# Side-chain substitutions in a minibinder for a Luteimonas CdiI protein

The target was a CdiI immunity protein domain-containing protein from Luteimonas, and the sequence used may be a single domain of it.

Target sequence: MSDFPALRNFLSAYFHQDWAVEHDTPGAVVDYFVEGESALQVAQLRDEIARLLEQGLDEDELAGQVRDLGSEYDPSLDGGNYQEWLRDIEERLTA

Starting minibinder, 90 residues: NKEKEEEKEEEEEEERLNIIRSFFRIIERHLRKYLRLKKEADEDNDEKLEKKYKKIREIIFRLIPRLKEYLEKFGFEDDDIEDFEDILNQ

Co-folded model of the target and the binder:
């Protein structure tokens, strides 16, 4: 297994090249994932995001990791950053 | 070393399969919603529902090339894609 298999799956399949045609907002993508995947998959994703955030990466390092895992969404285009985006996802998966 | 290399390749293939499986589930969810909304729109002559299912049809048509790219990249068969296209082209 790679270090972040559930996160890679999530980013590659849900934040693909045409995600913005499929969904109105990044939050809507997360909600769609939660509605369609098992509680185990949701928990695995949440734990991997927490583990990535605990590494203490700076913004450039974090962006590089997340892009390498397959994300086609860049939160800086909406005035945010990757750390804030990942924390928002984590909070949505916990609720 | 050869056993460790084979083990790593098997794990990477399983990760690629999981991405493919997720894409199939996503397309199937959209297709189920499309068929349900189309039936309701036709039965009730509901123009609002008609706009919704036509948008979902467009979404599915954009997702199919993304799935084909993953299948080609990872070397998997695409027989199930033809079924999706057939249903949408009715």
């Amino acid at each position: 297994m790679s270090d972040f298999p559930a996160l890679r799956n999530f980013l590659s399949a849900y934040f693909h090249q045409d995600w913005a045609v499929e969904h109105d907002t990044p939050g809507a993508v997360v909600d769609y994932f939660v509605e369609g995947e098992s509680a185990l998959q949701v928990a695995q994703l949440r734990d991997e995001i927490a583990r990535l955030l605990e590494q203490g990466l700076d913004e450039d390092e974090l962006a590089g990791q997340v892009r390498d895992l397959g994300s086609e969404y860049d939160p800086s285009l909406d005035g945010g950053n990757y750390q804030e985006w990942l924390r928002d996802i984590e909070e949505r998966l916990t609720a | 070393n050869k056993e460790k290399e084979e083990e790593k390749e098997e794990e990477e293939e399983e990760e690629r399969l999981n991405i493919i499986r997720s894409f199939f589930r996503i397309i199937e969810r959209h297709l189920r919603k499309y068929l349900r909304l189309k039936k309701e729109a036709d039965e009730d002559n509901d123009e609002k529902l008609e706009k919704k299912y036509k948008k979902i049809r467009e979404i599915i048509f954009r997702l199919i090339p993304r799935l084909k790219e993953y299948l080609e990249k990872f070397g998997f068969e695409d027989d199930d894609i033809e079924d999706f296209e057939d249903i949408l082209n009715q």

The target's site combined small helical residues (N9, S12, A13) with the rings of Y14, H16 and Y32. Around them lay R8 and the acidic D18, E22, E35 and E37. The binder faced this surface with its first and second helices.

Each variant was built on, and compared with, the best design so far, called the working design. Every structure was predicted, and every outcome was inferred from those predictions without measurement.

## S22R + F23H

S22R + F23H was far inferior by the score. On the first helix, S22 had hydrogen-bonded to target N9, while F23 rested against target A13 and H16. The variant could not be docked reliably. Arginine may have crowded a tight spot, or histidine may have been too polar, but the pair could not be separated.

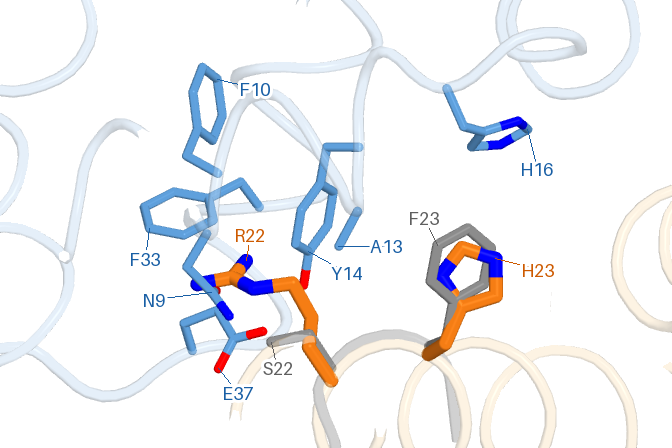
S22R + F23H laid onto the earlier pose near target N9, A13 and H16, with old side chains gray, new ones orange and target residues blue. Only one of the repeated predictions is pictured each time, with dashes for its possible hydrogen bonds; only those that persist from model to model count as bonds in the text.

## R62Q + L63Y

With R62Q + L63Y, the design was far inferior by the score. On the second helix, R62 had formed a salt bridge with target D18 and touched V21, and L63 had leaned on target H16. No dependable pose remained. Lost charge and added bulk were both possible causes.

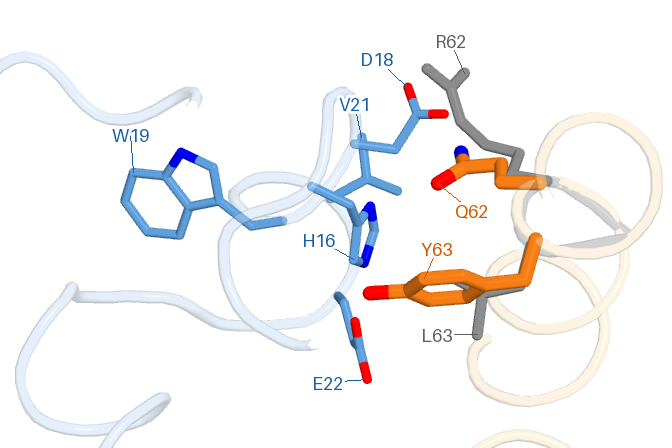
R62Q + L63Y laid onto the earlier pose near target H16, D18 and V21.

## I59M

I59M left the score essentially unchanged. The second-helix isoleucine had touched target E22. The longer, flexible methionine also reached V21, but binder L63 lost contact with target H16. Gain and loss may have cancelled, and I59 stayed.

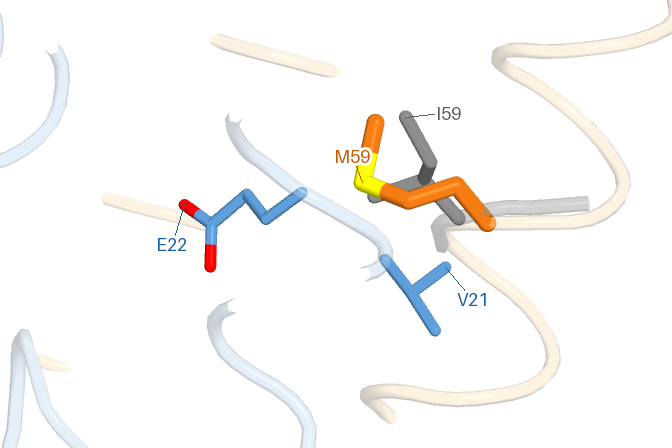
I59M beside target V21 and E22.

## I26V + R29M

The variant I26V + R29M proved far inferior by the score. In the first helix, I26 had nestled among target A13, Y14 and Y32. R29 had lain against target Y32 and G36, hydrogen-bonding to the Y32 backbone and pairing with E35. Valine offers less nonpolar surface and methionine lacks arginine's charged tip, so either could explain why the predicted placement became uncertain.

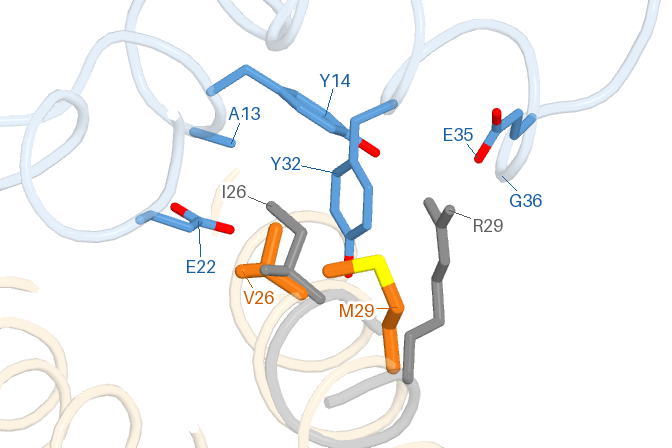
I26V + R29M laid onto the earlier pose near target A13, Y14, Y32 and E35.

## R66N

R66N was far inferior by the score. The second-helix arginine had touched target Q17 and formed a salt bridge with D18. With the shorter, neutral asparagine, no convincing complex emerged, suggesting that this design relied on the arginine's charge or reach.

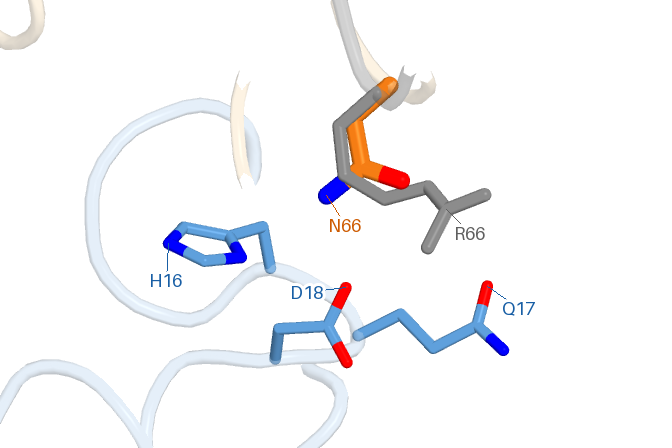
R66N laid onto the earlier pose near target H16, Q17 and D18.

## R62Y

By the score, R62Y was far inferior. Arginine had engaged target D18 and V21, whereas tyrosine found no lasting partner. The binder shifted, and its R29 lost the salt bridge to target E35. The rigid ring may have fitted poorly while offering no charge in compensation.

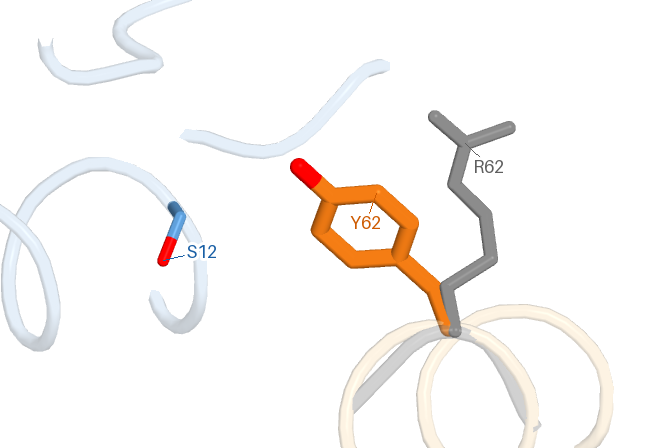
R62Y with the old binder laid onto the new pose, showing target S12.

## I26Y

I26Y came out far inferior by the score. Isoleucine's contacts with target A13, Y14 and Y32 gave way to an unreliable pose. A large ring with a polar hydroxyl probably did not suit the space that the compact aliphatic side chain had filled.

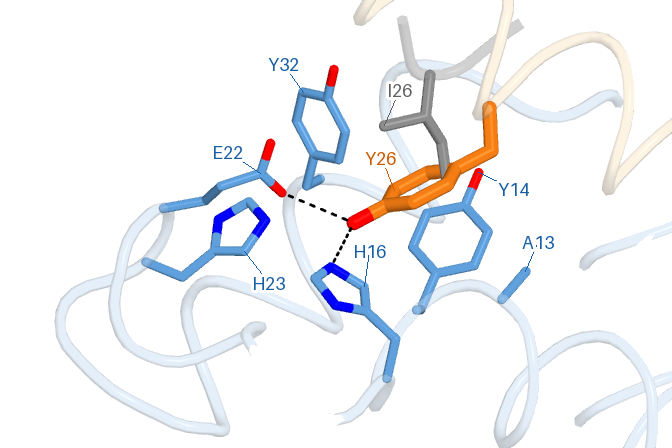
I26Y near target A13, Y14 and Y32.

## S22T + R62L

S22T + R62L was superior by the score and became the working design. Threonine kept serine's hydrogen bond to target N9 and added contacts with A13 and Y14, plausibly through its extra methyl group. Leucine retained target V21 but gave up the D18 salt bridge, so charge at binder position 62 was dispensable here. Binder I26 also lost contact with target Y32. Neither substitution could be credited alone.

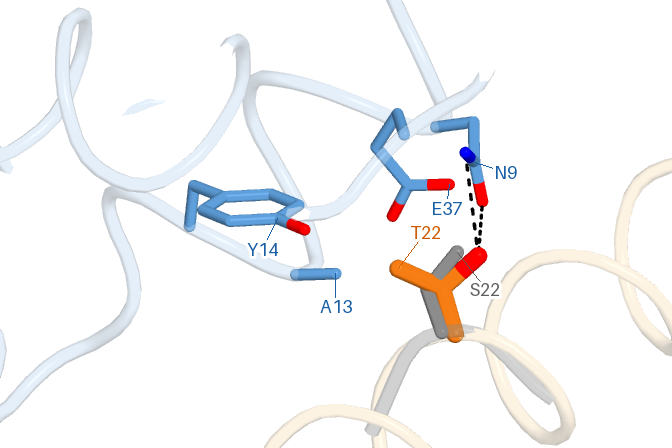
S22T beside target N9, A13 and Y14.

## Y70Q

Y70Q made little difference to the score and was not adopted. The second-helix tyrosine had hydrogen-bonded to the backbone of target S12, while glutamine made no persistent contact. That bond apparently contributed little.

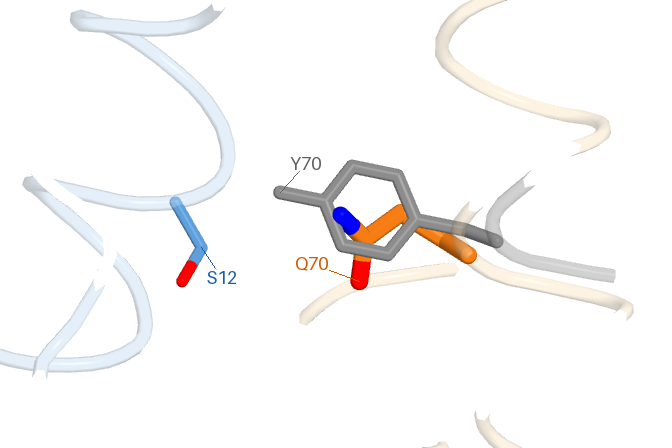
Y70Q near target S12.

## T22F + I26M

The pair T22F + I26M was far inferior by the score. Both original residues had touched target A13 and Y14, and T22 had also bonded to target N9. The variant had no trustworthy placement. Phenylalanine removed the hydroxyl and added considerable bulk, a plausible cause, although methionine may have contributed.

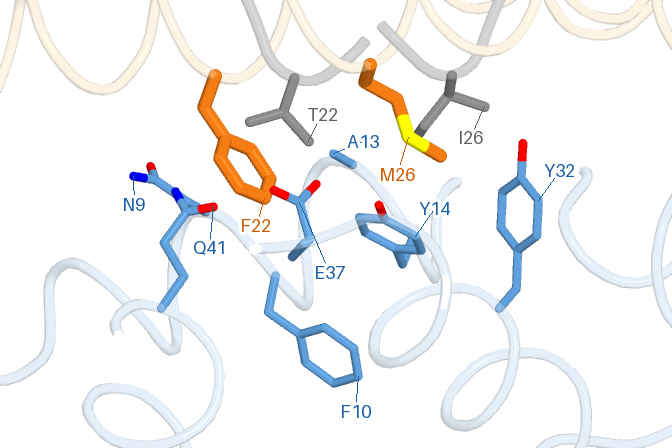
T22F + I26M near target N9, A13, Y14 and Y32.

## F23V

F23V scored about level with the working design, which kept F23. Phenylalanine had covered target A13 and H16. Valine reached only A13, and binder R66 stopped resting against target Q17. A smaller hydrophobic side chain therefore seemed sufficient.

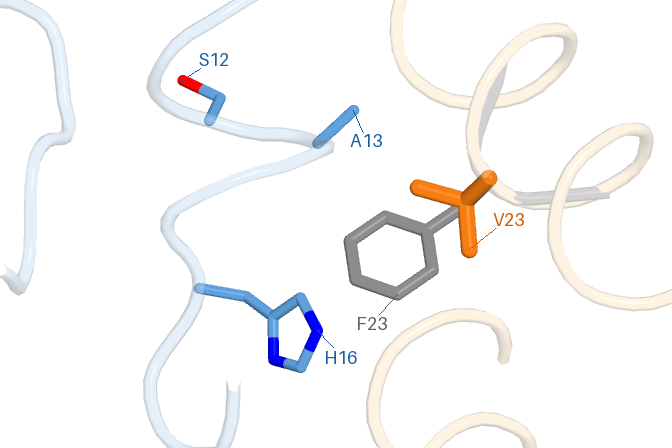
F23V near target S12, A13 and H16.

## E15L

The score hardly moved with E15L, so it was set aside. The first-helix glutamate had touched target P5 and paired with R8. Leucine kept only the P5 contact. Salt bridges at an interface's edge compete with water, which may explain the tolerance.

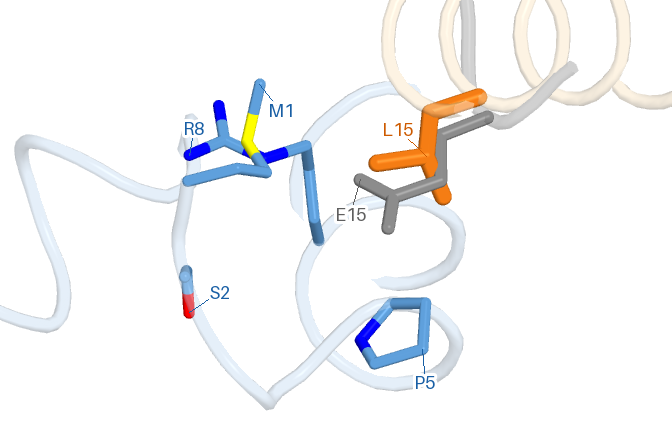
E15L near target P5 and R8.

## P65K

P65K was superior by the score and was carried forward. Neither proline nor lysine held a steady contact with the target, although binder H30 gained a hydrogen bond to target Y32. Proline lacks the backbone NH used in helical hydrogen bonding, so replacing it may have steadied the second helix.

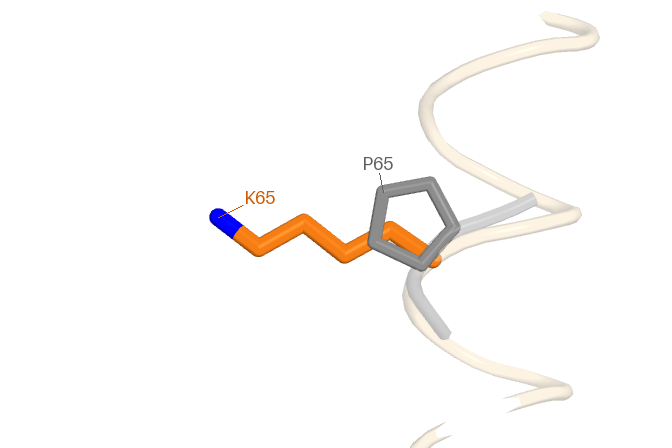
P65K, with no target residue close enough to be drawn.

## R29H

R29H was inferior by the score. Histidine only grazed target Y32, losing arginine's backbone hydrogen bond, G36 contact and E35 salt bridge. Binder I26 regained target Y32, but binder H30 lost its hydrogen bond there, and binder E15 and I19 lost contact with target S2 and N9, respectively. The shorter, mostly neutral ring probably could not span this patch.

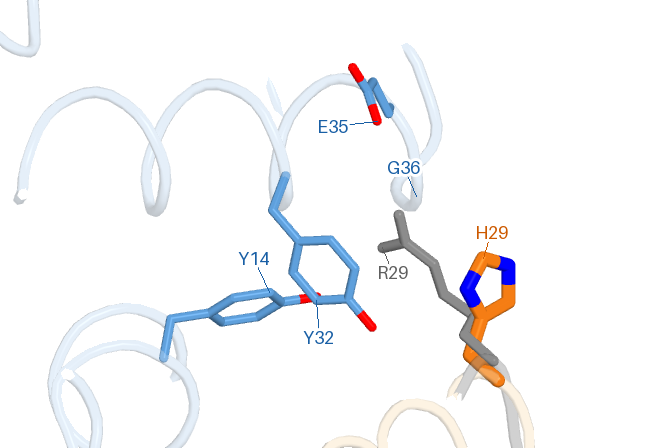
R29H near target Y32, E35 and G36.

## F24Q + R66N

Together, F24Q + R66N were superior by the score and entered the working design. First-helix position 24 had no stable target contact before or after. R66 had engaged target Q17 and D18, whereas N66 touched H16 and hydrogen-bonded to D18. Binder K65 now formed a salt bridge with target D18, while binder E15 lost contact with target S2.

R66N had been very costly in the starting design, where position 65 was proline. Lysine may have made it affordable by taking over the charge pairing. However, F24Q and the other intervening substitutions prevented a firm attribution.

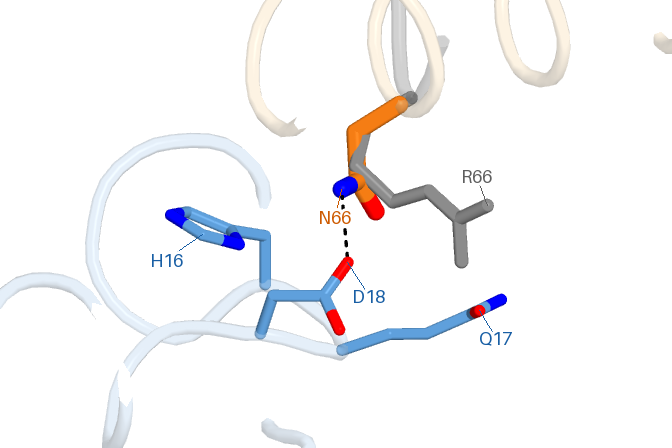
R66N beside target H16, Q17 and D18.

## E13R

E13R produced no appreciable change in the score and was not kept. Neither side chain at this first-helix position engaged the target consistently, which probably explains why reversing the charge mattered so little.

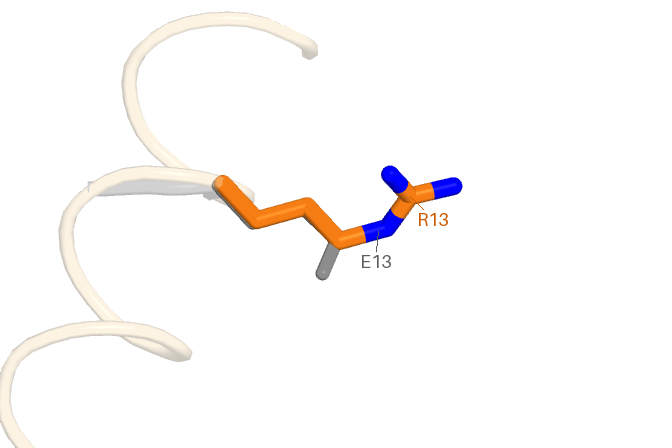
E13R, with no target residue close enough to be drawn.

## N18F

N18F turned out far inferior by the score. The first-helix asparagine had only brushed target N9, yet phenylalanine left the binder without a credible pose. So faint a contact did not explain the drop, though the ring may have lacked room.

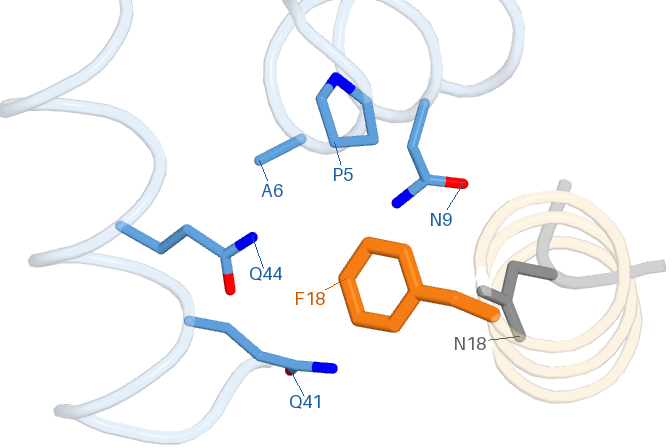
N18F near target P5, A6 and N9.

## Y70K

With Y70K, the score stayed about the same, and Y70 was retained. Tyrosine had by then no steady target contact, whereas lysine hydrogen-bonded to the backbone of target S12. Binder N66 traded target H16 for Q17, and binder E15 and F23 lost contact with target P5 and S12, respectively. The rearrangement brought no evident net benefit.

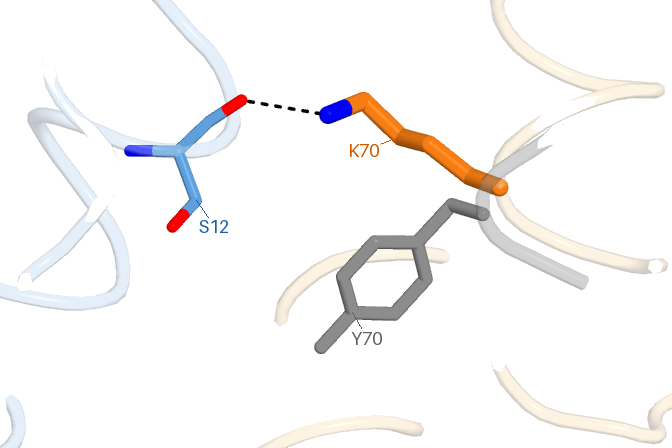
Y70K near target S12.

## The resulting design

The best design carried S22T + F24Q + R62L + P65K + R66N. It was far superior to the start by the score, and its interface was predicted with confidence.

Final sequence: NKEKEEEKEEEEEEERLNIIRTFQRIIERHLRKYLRLKKEADEDNDEKLEKKYKKIREIIFLLIKNLKEYLEKFGFEDDDIEDFEDILNQ

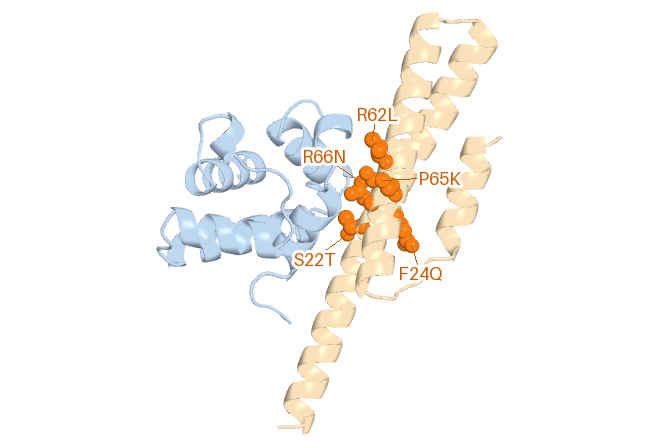
The whole final complex, with the target pale blue, the binder pale orange and side chains that differ from the start as orange spheres.

## What this target wants from a binder

The predictions favored a close-fitting first helix over target N9, A13 and Y14. That meant a small hydroxyl-bearing residue at binder position 22, isoleucine at 26 and a hydrophobic residue at 23, where valine served about as well as phenylalanine. They preferred long arginine to histidine at binder position 29, reaching target Y32 and G36, with binder H30 alongside bonding to target E22 and Y32.

On the second helix, the modelled interface placed aliphatic residues at binder positions 59, 62 and 63 against target H16, V21 and E22. Every improved design kept a positive partner for target D18, supplied first by binder R66 and finally by K65, supported by a hydrogen bond from N66. Lysine was favored over proline at 65, while binder positions 13, 15 and 70 tolerated the substitutions tried.

The predictions argued against aromatic rings at binder positions 18, 26 and 62, and against removing R66 without another cation near target D18. Bulky residues at binder position 22 also looked unfavorable, although they were tested only alongside other substitutions.